# Antibody Fv design against a Faecalibacillus PemK/MazF toxin

The target is a type II toxin-antitoxin system PemK/MazF family toxin from Faecalibacillus.

Target sequence: MYSICGSVANKYHYCDVFWVDLNNKCTGYYQHKQSGLRPCIIVSNDFNNSFCDLVTIIPVTTKKDNLPQHRSIMLRGRKNYILPEQITTIPKKWLKEKMCHLNDANIQEVKMSMKIQYNL

Starting Fv, with heavy (H:) and light (L:) chains each numbered sequentially: VH: EVQLVQSGAEVKKPGSSVKVSCKASGGNFNDAYISWVRQAPGQGLEWMGGIFPGPGTTNYAQKFQGRVTITADESTSTAYMELSSLRSEDTAVYYCARYEMIDADSDDGGASWGQGTLVTVSS VL: NFMLTQPHSVSESPGKTVTISCTRSSGNIGSGYVYWYQQRPGSAPTTVIYRGDKRPSGVPDRFSGSIDSSSNSASLTISGLKTEDEADYYCQSADLSRQSLVFGGGTKLTVL

Folding the sequences together gives this model.
């Protein structure tokens, strides 16, 4: 369930979706990083999210590209594609507003996306 | 304010099981981590395991794997710890402790502790 | 799991300052939150420091926590010692790789 008021609960569950400020820029010639506020899925487990300042996230995009690891999920009535190759670890304070918690079907798509990307 | 109230003291025979309850009030039970910690007479604190009541996931210390079962009942805001195959060395005060699943900027006051439950294992 | 090593006992006079160390044996002390608990005889533990350096409401500001990555340790500092500070003190952190909480062995503080 998403938050609609300012400083609401700051709970970080596995497979919560947050707006994340990805303001860090790539250095060098090549880095496919999402910048600005982007929807991101928390993929670190609840124990990690409870006992340290870092979380691990995977961004999503509405841009389709036919890669098998880019499994789709519905977010607020729009199809989004999971980008598991852009997994990253960020400080909790980069997490802004919570969008939602994924339902069981969407969680299975996240798991499948990871399995394909990382040969799990 | 979060408060944790545990079940009363128990006297058990070797080989039996004990189930200790920890009823939480205040806060959102499904947004917490409930940890179980024991303390034998004259000894330090020893972590046994815990549960996230929301998703139902559990963590167990290796020493207790296979003997401890931790559960939670959302409808009563109560966590339980069951320790089986009791031995005299299991005589201890058993504590529950509650951690909030909140970011580092929260002023939630850290872990809240129950009052403890003495479990005595004797023949 | 890693170990958290505390001195077995420390003592100091009222009004003075004591520091209790909590050294992590492997991995980085800063990788997980550190908590400090006070336990008076016959009582349940209470939190005096959470998440490294934060004080719960009602804990005097003479209690402070810190992390020192160079010595791989956390510290609890109690200034202006009072006789009611005489207690056992435990540090606790998290082993994220094993999804386990880890307690230090405890330190008996005596205020002479």
């Amino acid at each position: 369930m998403y938050s609609i008021c300012g400083s609401v609960a700051n709970k970080y569950h596995y497979c919560d979706v947050f707006w994340v400020d990805l303001n860090n820029k790539c250095t060098g010639y090549y880095q496919h990083k999402q910048s600005g506020l982007r929807p991101c899925i928390i993929v670190s487990n609840d124990f990690n999210n409870s006992f340290c300042d870092l979380v691990t996230i995977i961004p999503v995009t509405t841009k389709k590209d036919n890669l098998p690891q880019h499994r789709s999920i519905m977010l607020r009535g729009r199809k989004n594609y999971i980008l598991p190759e852009q997994i990253t670890t960020i400080p909790k304070k980069w997490l802004k507003e919570k969008m939602c918690h994924l339902n069981d079907a969407n969680i299975q798509e996240v798991k499948m996306s990871m399995k394909i990307q990382y040969n799990l | 304010e979060v408060q944790l109230v545990q079940s009363g003291a128990e006297v058990k025979k070797p080989g039996s099981s004990v189930k200790v309850s920890c009823k939480a009030s205040g806060g959102n039970f499904n947004d917490a981590y409930i940890s179980w910690v024991r303390q034998a007479p004259g000894q330090g604190l020893e972590w046994m395991g815990g549960i996230f009541p929301g998703p139902g996931t559990t963590n167990y210390a290796q020493k207790f794997q296979g003997r401890v079962t931790i559960t939670a009942d959302e409808s009563t805001s109560t966590a339980y710890m069951e320790l089986s195959s009791l031995r005299s060395e299991d005589t201890a005060v058993y504590y529950c402790a509650r951690y909030e699943m909140i970011d580092a900027d929260s002023d939630d006051g850290g872990a809240s502790w129950g009052q403890g439950t003495l479990v005595t294992v004797s023949s | 799991n890693f170990m958290l090593t505390q001195p077995h006992s420390v003592s100091e006079s009222p009004g003075k300052t004591v520091t209790i160390s909590c050294t992590r044996s492997s991995g980085n002390i800063g990788s997980g939150y550190v908590y400090w608990y006070q336990q008076r005889p016959g009582s349940a533990p209470t939190t005096v420091i959470y998440r490294g350096d934060k004080r719960p409401s009602g804990v005097p500001d003479r209690f402070s926590g810190s992390i020192d990555s160079s010595s791989n340790s956390a510290s609890l500092t109690i200034s202006g010692l009072k006789t009611e500070d005489e207690a056992d003190y435990y540090c606790q952190s998290a082993d994220l790789s094993r999804q386990s909480l880890v307690f230090g062995g405890g330190t008996k503080l005596t205020v002479l």

All structures and outcomes here are computed predictions, with no experimental confirmation.

## Heavy-chain loops around target Lys11

Carrying H:F52V, H:I102Y and L:D95L, the binder is predicted to bind less well than the starting design, which remains the incumbent. In CDR-H2, H:Phe52 lies against target Asp46, Phe47 and Ser50, whereas valine reaches only Asp46. H:Tyr102 settles against target Ala9, Asn10 and Lys11, and L:Leu95 stays peripheral. Lost aromatic coverage is a plausible cost, but the replacements cannot be judged separately.

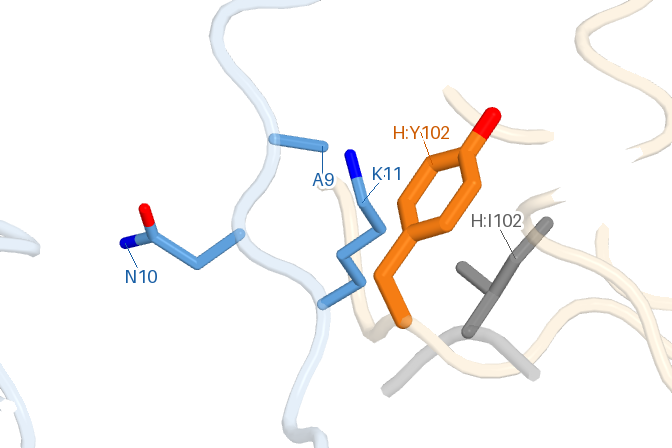
H:I102Y beside target Ala9, Asn10 and Lys11, with the old side chain gray, the new one orange and target residues blue. Dashes in these pictures mark polar contacts in a single prediction; the text follows the consensus of the predictions, so the two can differ.

After H:D31Q, the predicted affinity is about the same, and the incumbent stays. Like aspartate, this CDR-H1 glutamine rests against target Lys11 and hydrogen-bonds to His13, and it adds a backbone hydrogen bond to Lys11. A polar side chain that preserves these contacts appears sufficient in this background.

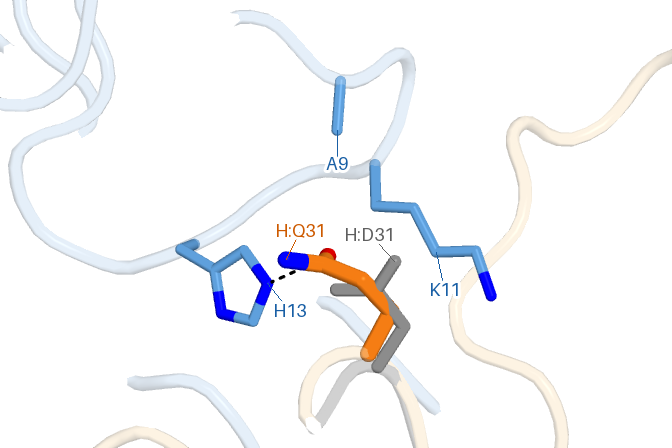
H:D31Q with target Ala9, Lys11 and His13.

## CDR-L1 at the end of the target helix

The L:Y33S variant is expected to lose affinity and is set aside. The tyrosine spans target Ser50 through Asp53 and hydrogen-bonds to Asp53, Lys92 and the Cys52 backbone. Serine keeps only the backbone-to-backbone bond with target Phe51, suggesting that a hydroxyl needs the ring's reach and surface to be useful here.

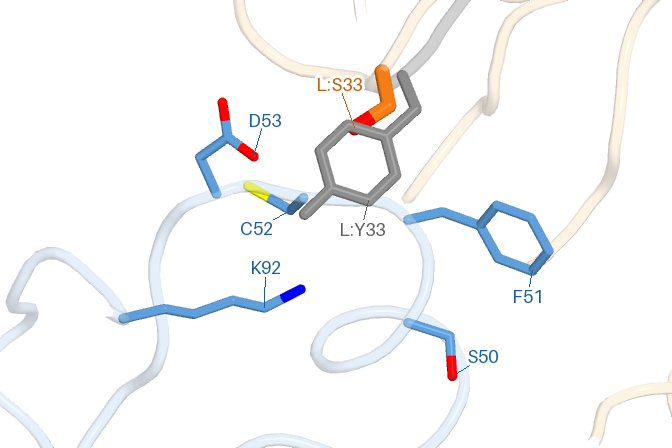
L:Y33S with target Ser50, Phe51, Cys52, Asp53 and Lys92.

## CDR-H3 and CDR-L3

Carrying H:I102G, the binder improves in predicted binding and becomes the incumbent. The CDR-H3 isoleucine only grazes target Asn10, Lys11 and Lys92, and glycine adds equally faint contacts with Tyr12 and Asn49. These explain little, though removing a branched side chain may let the loop fit the target more closely.

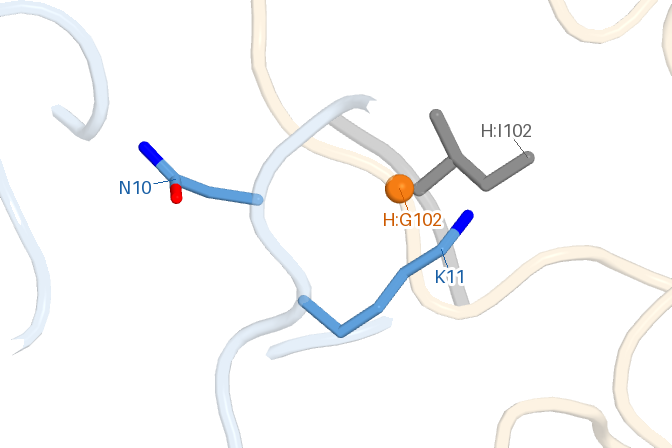
H:I102G near target Asn10 and Lys11.

After H:A104G, H:D107R and L:L96I, the computed affinity is higher, and all three are carried forward. In CDR-L3, L:Ile96 keeps leucine's contacts with target Phe47 and Cys52 and adds Asn48 and Phe51. H:Arg107 meets target Tyr2, where aspartate has no stable partner, while H:Gly104 stays marginal. A closer hydrophobic fit on the helix could contribute, but no design isolates it.

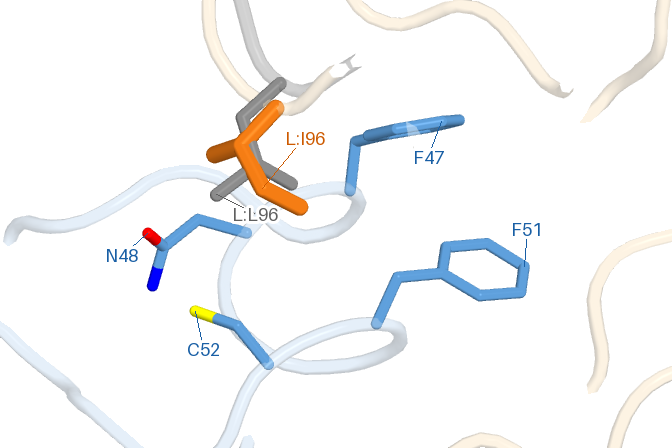
L:L96I with target Phe47, Asn48, Phe51 and Cys52.

The H:D103M variant is predicted to gain affinity and takes over as incumbent. Aspartate's backbone bond to target Asn10 and its contact with Tyr12 give way to a backbone hydrogen bond to Lys92. Neighbouring H:Gly102 now bonds through its backbone to target Tyr12 and Ser50, and H:Asp31 gains a salt bridge to target Lys11. The benefit seems to come from a reseated loop more than from methionine's own hydrophobic contacts.

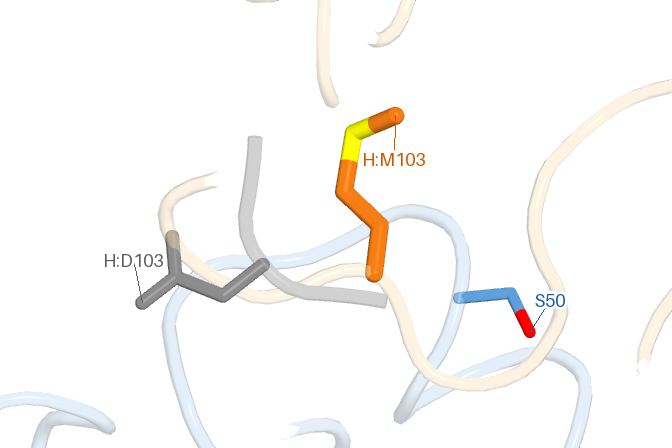
H:D103M near target Ser50, with the old binder laid onto the new pose.

Carrying L:D95F, the binder is modelled as weaker than the incumbent, which is retained. Both residues merely brush target Phe47, so the contacts do not explain the loss.

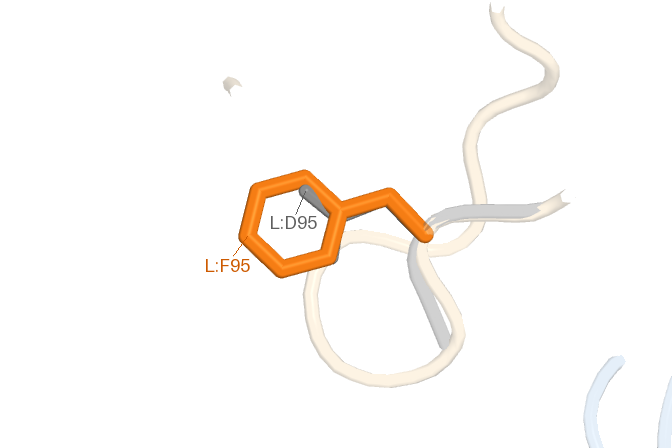
L:D95F, with no target residue close enough to be drawn.

After H:D31S, H:G102F and L:S100R, the predicted affinity is far lower, and none is kept. H:Ser31 loses the salt bridge to target Lys11 and the hydrogen bond to His13. H:Phe102 leans on target Ala9 in place of glycine's backbone bonds, while L:Arg100 stays at the fringe. The pose shifts, and H:Glu100 also loses its salt bridge to target Lys11. Disruption of this polar network is a likely cause, though it cannot be assigned to one replacement.

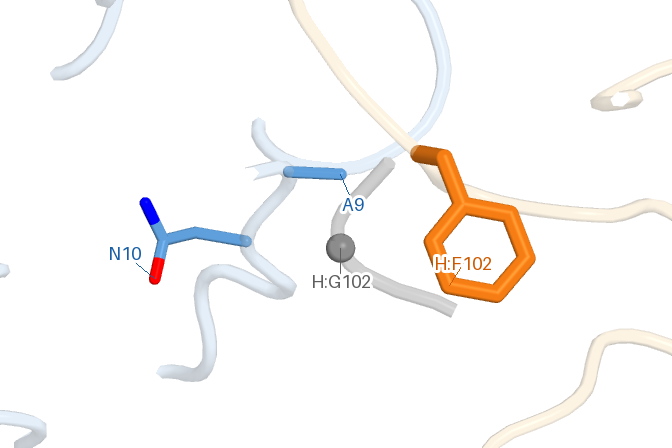
H:G102F near target Ala9 and Asn10, with the old binder laid onto the new pose.

The H:G102E variant is expected to lose much of its affinity and is dropped. Glutamate lies along target Ala9, Asn10 and Lys11, but the backbone bonds to Tyr12 and Ser50 disappear. So do the H:Glu100 salt bridge and the bond from H:Met103 to target Lys92. This single change supports the inference that a sizeable side chain here obstructs the backbone's approach.

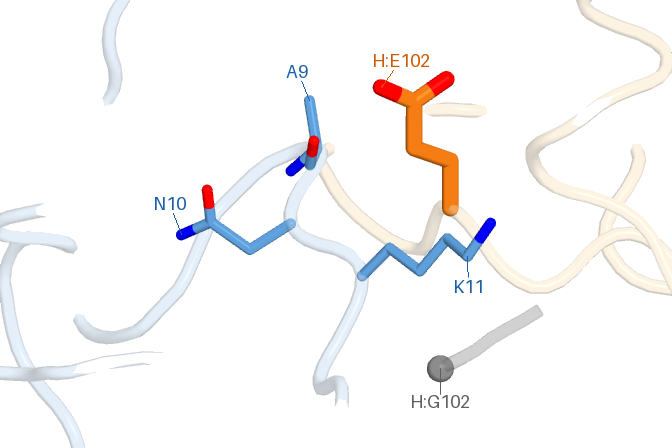
H:G102E with target Ala9, Asn10 and Lys11, the old binder superposed on the new pose.

Carrying H:Y99F, the binder is greatly impaired in predicted binding, so the incumbent stands. Either ring touches target Phe51, yet H:Asp31, H:Met101 and H:Gly102 lose their respective links to target His13, Asp46 and Tyr12. The tyrosine hydroxyl has no modelled hydrogen bond to the target, so it may instead help hold CDR-H3 in shape.

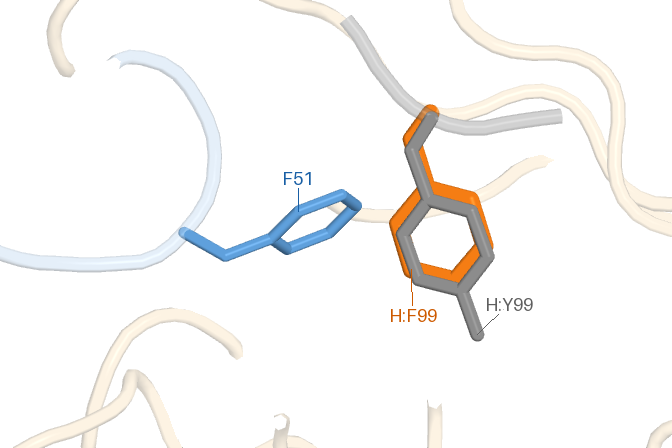
H:Y99F beside target Phe51.

## Around target Phe47, Phe51 and Lys11

After H:D31H, H:Y99M and L:Y33W, the computed affinity is much lower, and the design is discarded. H:His31 still touches target Lys11 but lacks aspartate's salt bridge and hydrogen bond. H:Met99 keeps contact with target Phe51, and L:Trp33 covers the same residues as tyrosine but loses the bond to target Lys92. The pose also moves. Retained packing apparently cannot offset the missing polar bonds, although each replacement's share is unknown.

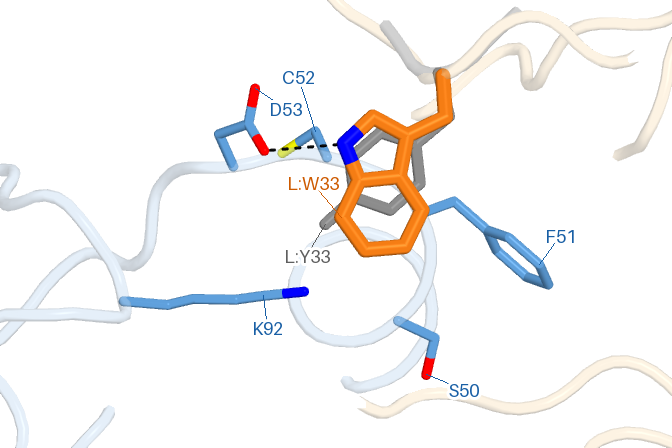
L:Y33W with target Ser50, Phe51, Cys52, Asp53 and Lys92.

The L:S100G variant is predicted to lose affinity sharply and is not adopted. Serine and glycine alike hardly reach target Phe47, so local contacts offer no explanation. Heavy-chain links to target Tyr12, His13 and Asp46 are lost, perhaps because a looser CDR-L3 supports the neighbouring loops less well.

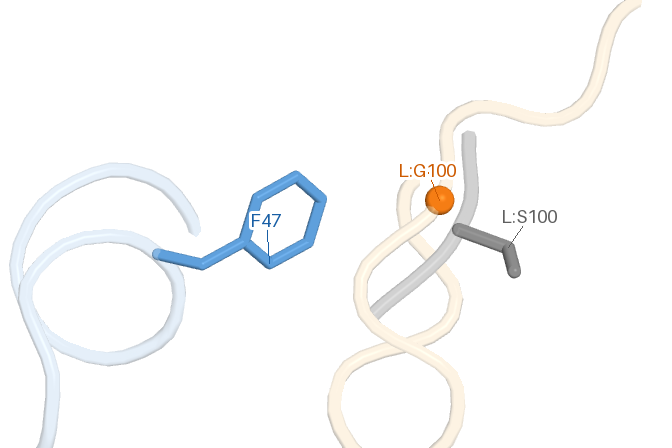
L:S100G near target Phe47.

Carrying H:D31L, the binder falls far below the incumbent in modelled binding, and aspartate stays. Leucine is similar in size but cannot form the salt bridge to target Lys11 or the hydrogen bond to His13. H:Glu100 loses its salt bridge too, and H:Met101 moves from target His13 and Asp46 to Lys11 and Ser50. Given the earlier tolerance of glutamine, the His13 bond may matter more than charge alone.

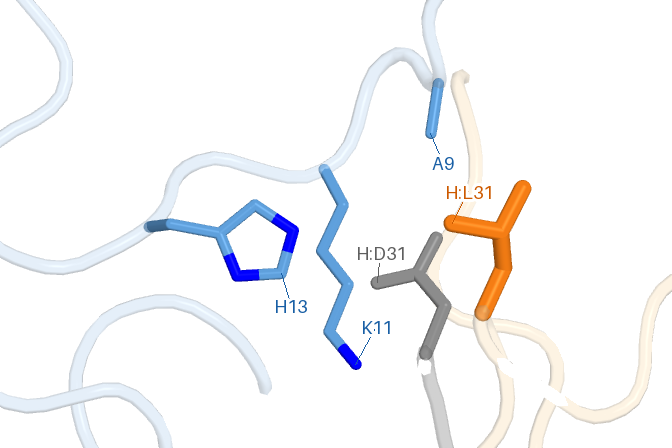
H:D31L with target Ala9, Lys11 and His13.

After L:L101K, the expected affinity is far lower, leaving the incumbent in place. Leucine contacts both target Phe47 and Phe51, while lysine keeps only Phe51. Heavy-chain links to target Lys11, His13 and Asp46 also break. A charged group is probably costly beside this aromatic pair.

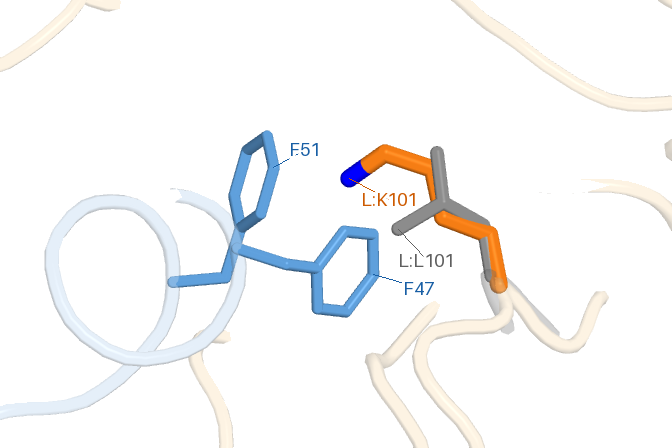
L:L101K beside target Phe47 and Phe51.

## The whole interface

The best design carries H:I102G, H:D103M, H:A104G, H:D107R and L:L96I. It is predicted to bind far better than the starting Fv, with a confidently modelled interface.

Final sequence: VH: EVQLVQSGAEVKKPGSSVKVSCKASGGNFNDAYISWVRQAPGQGLEWMGGIFPGPGTTNYAQKFQGRVTITADESTSTAYMELSSLRSEDTAVYYCARYEMGMGDSRDGGASWGQGTLVTVSS VL: NFMLTQPHSVSESPGKTVTISCTRSSGNIGSGYVYWYQQRPGSAPTTVIYRGDKRPSGVPDRFSGSIDSSSNSASLTISGLKTEDEADYYCQSADISRQSLVFGGGTKLTVL

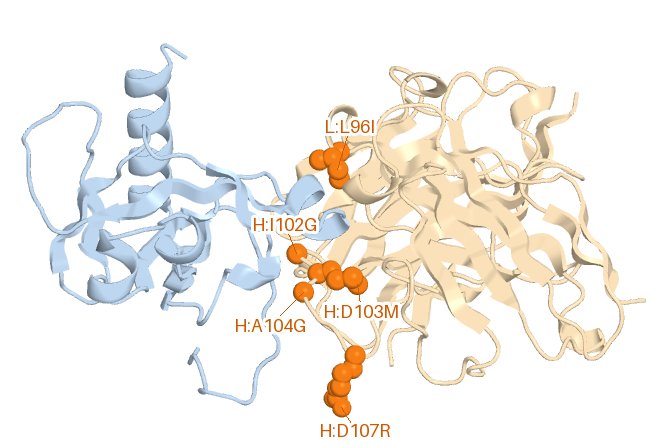
The final complex, with the target pale blue, the binder pale orange and side chains that differ from the start as orange spheres.

The predictions favor aromatic and aliphatic cover over target Phe47 and Phe51, supplied by H:Tyr33, H:Phe52, H:Tyr99, L:Ala94, L:Ile96 and L:Leu101. At the helix end they favor L:Tyr33, which combines a broad ring with hydrogen bonds to target Asp53 and Lys92. L:Arg51 adds a salt bridge to the same aspartate.

Along the target loop from Lys11 to His13, they favor polar partners: H:Asp31 and H:Glu100 around the lysine, and the unobstructed backbone of H:Gly102 against target Tyr12. Methionine is preferred over aspartate at H:103, apparently for the loop placement that accompanies it.

They disfavor large side chains at H:102, leucine at H:31, serine at L:33 and lysine at L:101. They also argue against removing the H:Tyr99 hydroxyl, placing phenylalanine at L:95 or placing glycine at L:100, each of which lowers predicted affinity while leaving that residue's own target contacts unchanged.